# Mutating an antibody Fv against a HicA family toxin

Our target was a type II toxin-antitoxin system HicA family toxin from Phreatobacter sp.

Target sequence: MGRAAKLMAAARSGSSLSFRDFEALLAACGFRLRATSGSHRLWKHEGSGVKLSVQSDGKDAKRYQIRQFLAIVDTHDLTLDER

Starting Fv, with VH and VL each numbered sequentially: VH: EVQLVESGGGLVQPKGSLKLSCATSGFTFSDSSMHWVRQAPGKDLEWVARIRRKANGSATYYAASVKDRITISRDDSQSMLYLEMNSLRSEDTAMYYCVRAVHTSHGLVFAFWGQGTTLTVSS VL: EIQMTQTTSSLSASLGDRVTISCRASQDVFNNLNWYQQQPDGAVKLLIYYASKLESGVPSRFSGSGSGTDYSLTITNLEQEDIATYFCQQSYGAPLTFGGGTKLEIK

A model of the two together, with the target as the first chain:
């Protein structure tokens, strides 16, 4: 099981993720960072056009943003880009 | 031409069961995310259930209002979508629509709707 | 879950008029907002997707606008065939939810 798959499994189990790991998971799902405004970082998935704005909580990702990400992955059938 | 034709509606008693069908044609059914949407008389449209494409393991998801009482399923070989409903209640009385969702570069859209089939749960 | 609100439940207008139907989301849906037309007989079709993109075969007198939490459907030069109920829907994240609808009547 690759790193991205482990991060996804952790996200789905409700485990905390560092903000760095959360953004790595976004990238692995095909999101790319498109803009920043203050502490907010806007990511876009080009294939589906879906956007997600994220903001750290110290070193950790905000749990509600992880839940938003999971709802987007499921709604839009997004997949991990692993090699 | 995309066609979605629902059937199996009718009058049932409370706590009864019914299975709705949706016959599809004109597209590759196994590549499509399929949904059921209902509308009670005089009420809003309510999303009921989703079954994902074959490539996504045909995973299912349900609205909280109907969880544990309904089962969405698909037969990709026959291009058929189903909704099996148990323990029916009066609030399940509605027009039920079969819907094909399309994944676009601008999100998920409910692009194709059937004409609907009516389920009436007697009071 | 994301709540969708259409505060106007019915609307009367004259042929040739311009009308605007509003839809508000309980959170930002990042333009993942669709509009559907439901005919009096119950038939439903997609009009607008991604807030402002016109579905193929839909007349150009229909348009969508908005961003964030506030979205609108505008119909210009109203025609008799526009008698219908109009629903917004968010497609940002499950569960997918609809507004309560706005019934348009021609007086």
């Amino acid at each position: 099981m690759g790193r991205a798959a482990k991060l996804m499994a952790a996200a789905r189990s409700g485990s905390s993720l560092s903000f760095r790991d959360f953004e790595a998971l976004l990238a692995a799902c095909g999101f790319r960072l498109r803009a920043t405004s203050g502490s907010h970082r806007l990511w876009k998935h080009e294939g589906s056009g879906v956007k997600l704005s994220v903001q750290s909580d110290g070193k950790d990702a905000k749990r509600y943003q992880i839940r938003q990400f999971l709802a987007i992955v499921d709604t839009h059938d997004l997949t991990l880009d692993e090699r | 031409e995309v066609q979605l034709v629902e059937s199996g509606g009718g009058l049932v008693q409370p706590k009864g069961s019914l299975k709705l069908s949706c016959a599809t044609s004109g597209f590759t059914f196994s590549d499509s995310s399929m949904h059921w949407v209902r509308q009670a008389p005089g009420k809003d449209l309510e999303w009921v259930a989703r079954i994902r494409r074959k490539a996504n393991g045909s995973a299912t998801y349900y609205a909280a209002s109907v969880k544990d009482r309904i089962t969405i399923s698909r037969d990709d070989s026959q291009s058929m979508l189903y909704l099996e409903m148990n323990s029916l209640r009066s609030e399940d009385t509605a027009m039920y629509y079969c819907v094909r969702a399309v994944h676009t570069s601008h999100g998920l859209v409910f692009a194709f709707w059937g004409q609907g089939t009516t389920l009436t749960v007697s009071s | 879950e994301i709540q969708m609100t259409q505060t106007t439940s019915s609307l009367s207008a004259s042929l040739g008029d311009r009308v605007t139907i509003s839809c508000r989301a309980s959170q930002d849906v990042f333009n993942n907002l669709n509009w559907y037309q439901q005919q009096p007989d119950g038939a439903v079709k997609l009009l607008i997707y991604y807030a402002s993109k016109l579905e193929s075969g839909v007349p150009s007198r229909f348009s969508g606008s908005g961003s964030g939490t506030d979205y609108s459907l505008t119909i210009t030069n109203l025609e008799q065939e526009d008698i219908a109920t109009y629903f917004c829907q968010q497609s940002y994240g499950a569960p997918l939810t609809f507004g309560g609808g706005t019934k348009l009547e021609i007086k």

Every structure and binding effect I will describe was computed, and none was measured.

## 1. VH Gly107Ile

The way I see it, VH Gly107Ile was a large loss for predicted binding. In the starting design, this CDR-H3 glycine made a backbone-to-backbone hydrogen bond with Ser48, in a loop of the target. With isoleucine there, the complex could not be modelled with confidence.

Why should a side chain matter to a backbone bond? Glycine allows close approaches and backbone angles that a branched residue tolerates poorly, and I suspect the loop needed that freedom.

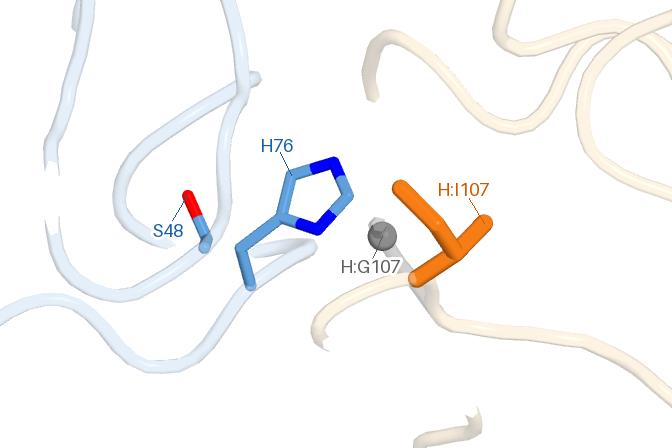
VH Gly107Ile near target Ser48 and His76, with the old side chain in gray, the new one in orange and target residues in blue. The close-ups each come from a single predicted structure, whose polar contacts are dashed; the text follows the consensus of the predictions, so the two can differ.

## 2. VH Arg50Glu

With VH Arg50Glu, predicted affinity fell far below that of the running best, still our starting design. This CDR-H2 arginine had hydrogen-bonded to the backbone of target Asp74 and Thr75, rested against Thr75 and formed a salt bridge with Asp77. Glutamate kept no stable contact.

VH Arg52 and Asn56 picked up contacts with Asp77, but these did not compensate. The likely trouble was that a positive hydrogen-bond donor had become a negative charge facing an acidic patch.

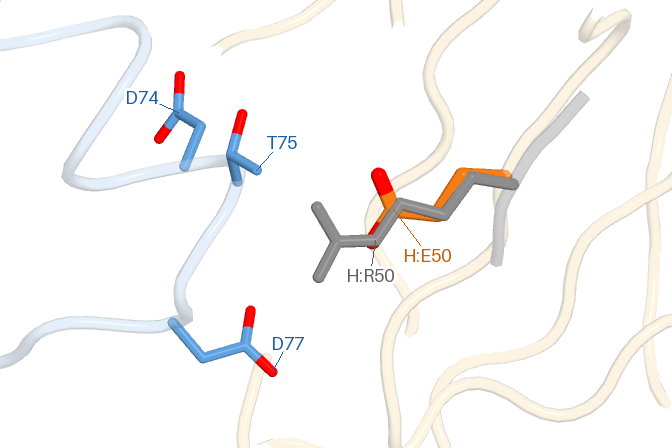
VH Arg50Glu with target Asp74, Thr75 and Asp77.

## 3. VL Leu96Lys

My comment on VL Leu96Lys is that it seemed to hurt modelled binding badly. The leucine, in CDR-L3, had only grazed target Thr75, yet the lysine variant gave no reliable binding geometry.

So small a contact does not explain the result. This position commonly lies where VH meets VL, so a charge there may have disturbed the floor of the binding site.

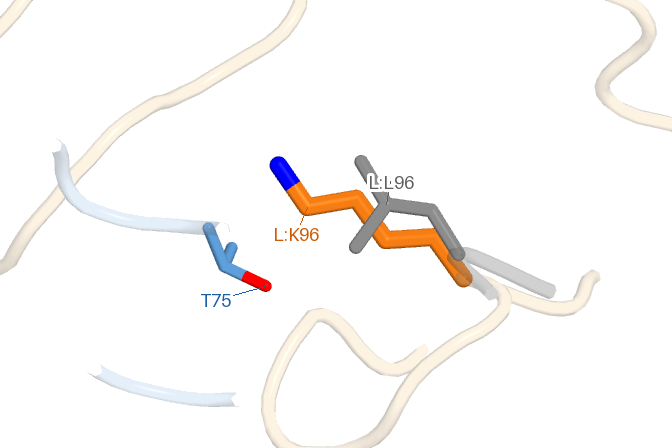
VL Leu96Lys, with the variant laid onto the earlier design's pose, beside target Thr75.

## 4. VL Phe30Leu

The VL Phe30Leu variant's predicted affinity sank far below the running best. From CDR-L1, the phenylalanine had lain against Leu42 and Lys51 on the target's strands. With leucine, the placement of the antibody became uncertain.

Both side chains are hydrophobic, so greasiness alone was apparently not enough. A broad, flat ring can cover a leucine and the aliphatic stem of a lysine together, and the shorter replacement probably could not.

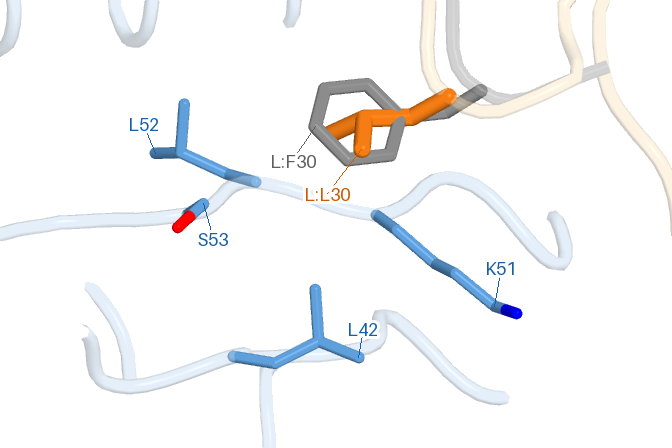
VL Phe30Leu with target Leu42, Lys51, Leu52 and Ser53.

## 5. VH Leu108His

VH Leu108His probably impaired binding, going by the prediction. The CDR-H3 leucine had lightly brushed target Thr75 and His76, and histidine settled more firmly against Thr75.

But look at the rest of the interface. Although VH Arg52 gained packing on Asp77, VH Arg53 lost its salt bridge to that residue, and VH Gly107 lost its backbone bond to Ser48. My inference is that leucine helped hold the loop in a shape that supported other contacts.

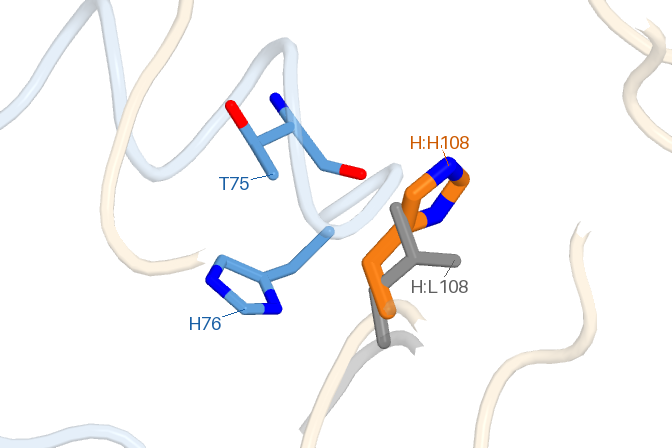
VH Leu108His with target Thr75 and His76.

## 6. VL Tyr92Gly

I would enter VL Tyr92Gly as strongly unfavorable for predicted binding. This CDR-L3 tyrosine had nestled against target Val50, Lys51 and Ile72 and hydrogen-bonded to the backbone of Lys51, while its own backbone bonded to His76. The glycine variant yielded no trustworthy complex.

Tyrosine had thus linked a target strand to a target helix. Glycine removed both the ring and its hydroxyl, and it may also have loosened the loop.

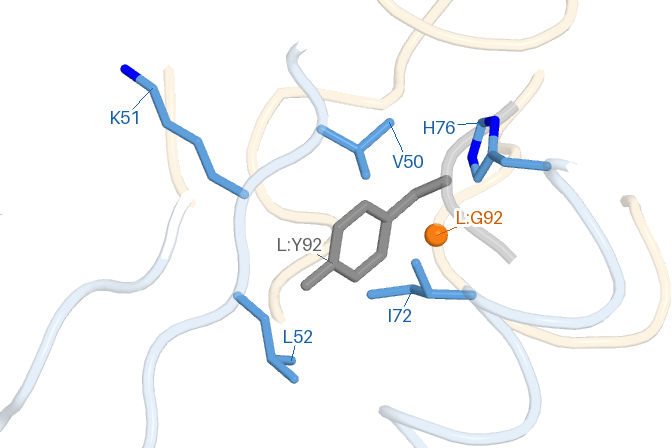
VL Tyr92Gly with target Val50, Lys51, Leu52, Ile72 and His76.

## 7. VH Leu108Ser

As I read the prediction, VH Leu108Ser was a loss for binding. Where leucine had only skimmed Thr75 and His76, serine packed against His76 and hydrogen-bonded to it through its own backbone.

Again the costs appeared elsewhere. VH Arg50 lost its bond to the Thr75 backbone and its salt bridge with Asp77. VH Arg52 packed on Asp77 but came close to target Arg12, a like charge. Two polar replacements of different sizes had now each gained contact locally and fared worse overall, which suggested a supporting role for the hydrophobic leucine.

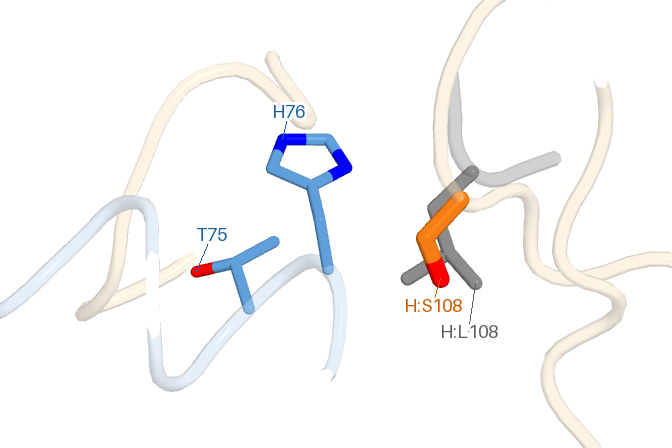
VH Leu108Ser with target Thr75 and His76.

## 8. VH Thr104Asn

With VH Thr104Asn, affinity for the target was expected to decrease. Both residues, sitting in CDR-H3, made only glancing contact with target Gly47 and Ser48, and neighboring VH His103 even gained a hydrogen bond to the Thr75 backbone.

The contacts do not account for this one. Threonine may have helped shape the loop, though that is a guess.

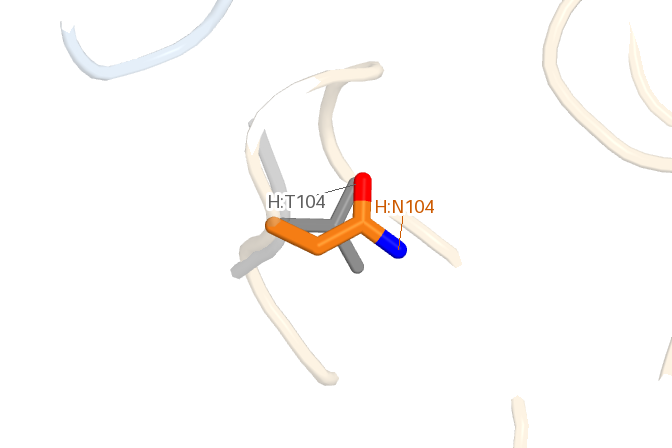
VH Thr104Asn, with no target residue close enough to be drawn.

## 9. VH Arg52Phe

My note on VH Arg52Phe is that it seemed to help modelled binding, and this variant became the running best. The CDR-H2 arginine had formed a salt bridge with target Asp77. Phenylalanine instead lay across Asp74, Thr75 and Asp77.

The surroundings rearranged too. VH Asn56 gained a hydrogen bond to Asp77, while VL Ala94 gained packing on Asp74 and a backbone bond with Ala71. VH Arg50 lost its bond to the Thr75 backbone and its salt bridge, and VH His103 lost its hydrogen bond to Asp77.

How could giving up salt bridges help? Arginines at VH 50, 52 and 53 had all converged on the same aspartate, so removing one may have relieved a crowding of positive charge.

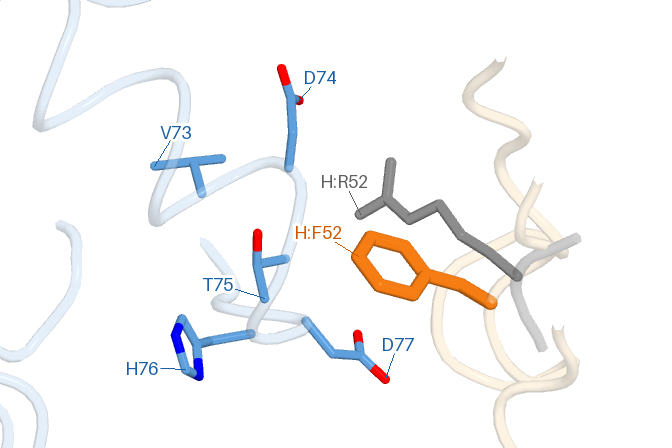
VH Arg52Phe with target Val73, Asp74, Thr75, His76 and Asp77.

## 10. VL Tyr50Leu

The VL Tyr50Leu variant's computed affinity dropped far below the running best, which now carried VH Phe52. The tyrosine, in CDR-L2, had hydrogen-bonded to the backbone of target Gly49. With leucine, no dependable binding arrangement emerged.

A target glycine leaves its backbone accessible, and tyrosine can reach it with a hydroxyl on a rigid ring. Leucine has neither that reach nor a polar tip, which plausibly explained the drop.

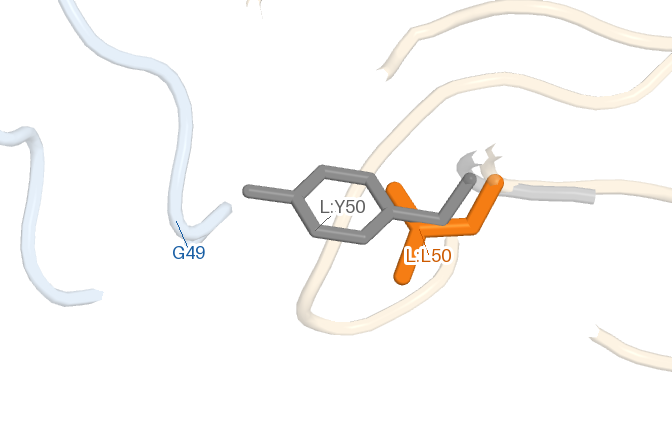
VL Tyr50Leu with target Gly49.

## 11. VL Ala94Gln

VL Ala94Gln was predicted to impair binding severely. In the running best, this CDR-L3 alanine sat against the target helix, touching Asp74 and using its backbone to hydrogen-bond with Ala71 and Thr75. The glutamine variant could not be placed with any assurance.

Backbone bonds demand a close approach, and I infer that there was room for a methyl group but not for a long polar side chain.

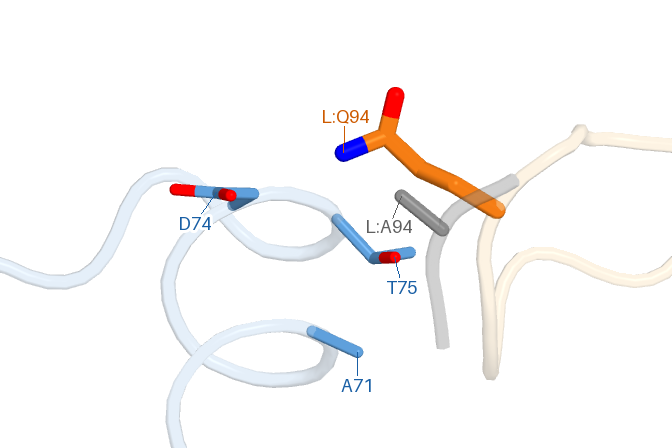
VL Ala94Gln with target Ala71, Asp74 and Thr75.

## 12. VH Thr104Ile

VH Thr104Ile went down as highly unfavorable for predicted binding. Threonine's faint contact with target Gly47 and Ser48 gave way to no consistent contact at all, and VL Ala94 lost its packing on Asp74.

These changes seem too small to explain the drop. Asparagine had kept the polarity and isoleucine kept the branching, yet neither sufficed, so perhaps the loop needed threonine's compact combination of both.

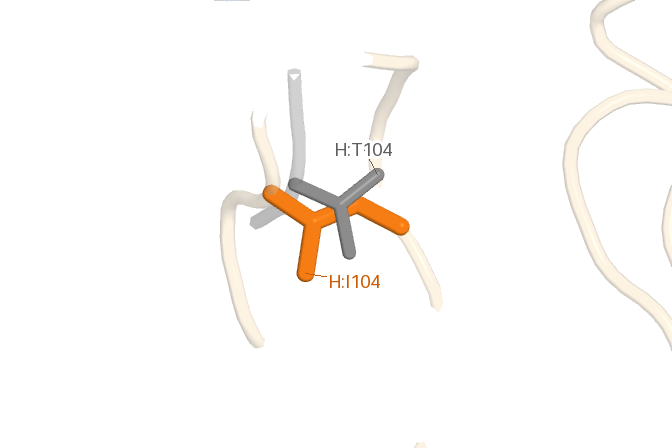
VH Thr104Ile, with no target residue near enough to be shown.

## 13. VL Gly93Ile

To my eye, VL Gly93Ile was a large gain for predicted binding, and it joined VH Arg52Phe in the running best. This CDR-L3 glycine had hovered at the edge of contact with target Ala71, Ile72 and Thr75. Isoleucine packed onto Ala71 and Ile72, apparently covering a hydrophobic patch of helix that glycine had left bare.

Elsewhere, VL Phe30 gained packing on Leu42 and Ser53, and VL Tyr50 on Gly49. The price was the packing of VH Phe52 on Thr75 and of VH Tyr61 on Asp74, along with the backbone bond from VL Ala94 to Ala71. Compare VH Gly107Ile: the same substitution had the opposite predicted effect, probably because only here was there space to fill.

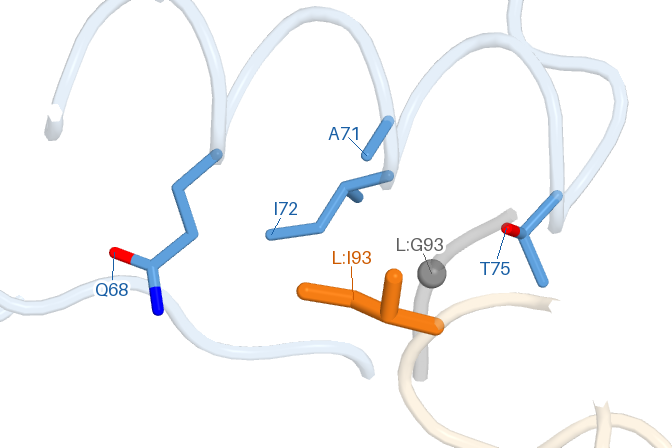
VL Gly93Ile with target Gln68, Ala71, Ile72 and Thr75.

## 14. VH Phe52Ser

With VH Phe52Ser, affinity was expected to stay about where it was, so the running best kept its phenylalanine. The ring had rested on target Asp74 and Asp77, whereas serine scarcely reached Asp77. In exchange, VH Arg50 recovered its salt bridge with Asp77, and VH His103 packed on and hydrogen-bonded to that residue.

So the ring was dispensable in this background. The earlier gain may have owed more to removing arginine than to adding phenylalanine, though serine and arginine were never compared directly.

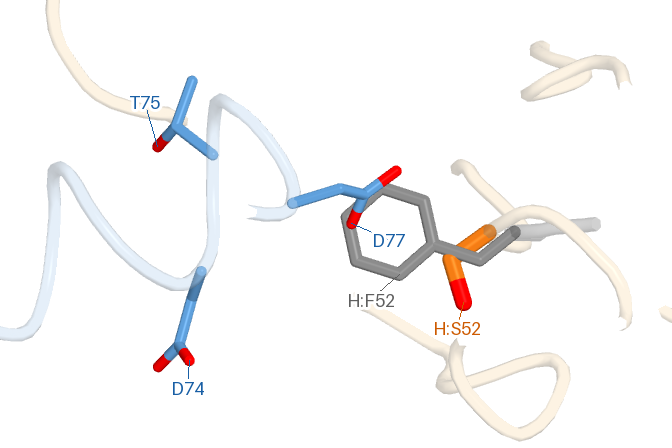
VH Phe52Ser with target Asp74, Thr75 and Asp77.

## 15. VH Leu108His

VH Leu108His, now tried alongside VH Phe52 and VL Ile93, seemed to hurt modelled binding greatly and was not kept. Leucine and histidine alike only brushed target Thr75 and His76, so the contacts offered no explanation. The result did fit the idea that leucine supported CDR-H3 from within.

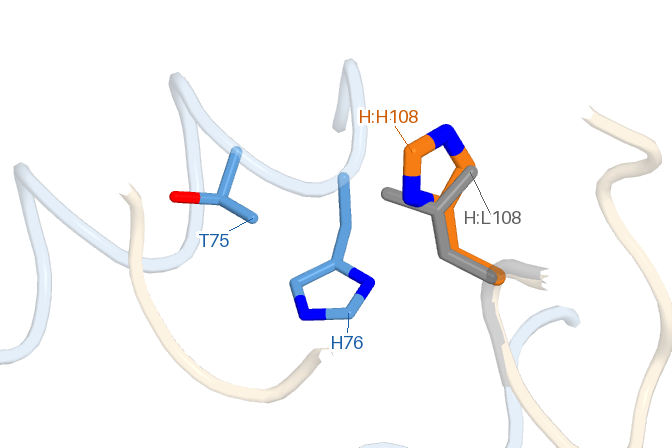
VH Leu108His beside target Thr75 and His76.

## What the predictions favored

The best design overall carried VH Arg52Phe/VL Gly93Ile. Its interface was modelled with confidence, and it was predicted to bind far better than the starting design.

Final sequence: VH: EVQLVESGGGLVQPKGSLKLSCATSGFTFSDSSMHWVRQAPGKDLEWVARIFRKANGSATYYAASVKDRITISRDDSQSMLYLEMNSLRSEDTAMYYCVRAVHTSHGLVFAFWGQGTTLTVSS VL: EIQMTQTTSSLSASLGDRVTISCRASQDVFNNLNWYQQQPDGAVKLLIYYASKLESGVPSRFSGSGSGTDYSLTITNLEQEDIATYFCQQSYIAPLTFGGGTKLEIK

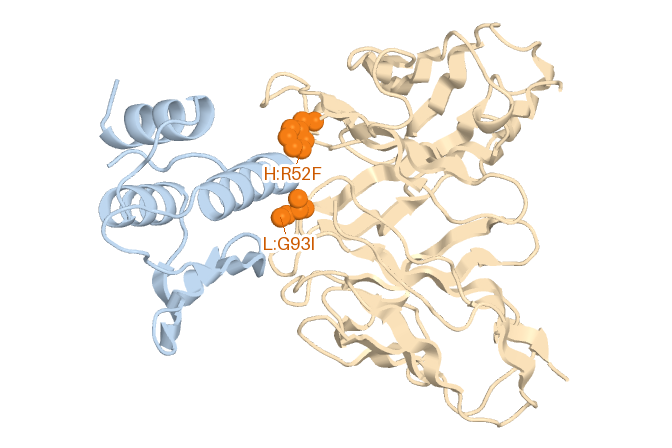
The whole final complex, with the target in pale blue, the binder in pale orange and the side chains that differ from the start as orange spheres.

So what did this target want? Along its strands, the predictions favored aromatics: VL Phe30 over Leu42, Lys51 and Ser53, VL Tyr50 at Gly49, and VL Tyr92 bridging Val50 and Lys51 to Ile72. On its helix, they favored hydrophobic bulk at VL 93, covering Ala71 and Ile72, beside a small residue at VL 94.

Around target Asp74 and Asp77, they favored hydrogen-bond donors and some positive charge, supplied by VH Arg50, Arg53 and Asn56, although the last two were never mutated. VH 52 did not need a charge, and phenylalanine and serine served about equally. Backbone bonds completed the interface, from VH Ser105 and Gly107 to target Gly49 and Ser48, and from CDR-L3 to Thr75 and His76.

The predictions argued against shrinking the VL aromatics, placing an acid at VH 50, or enlarging VH Gly107 or VL Ala94. They also favored keeping VH Thr104, VH Leu108 and VL Leu96, which hardly touched the target but tolerated none of the replacements tried.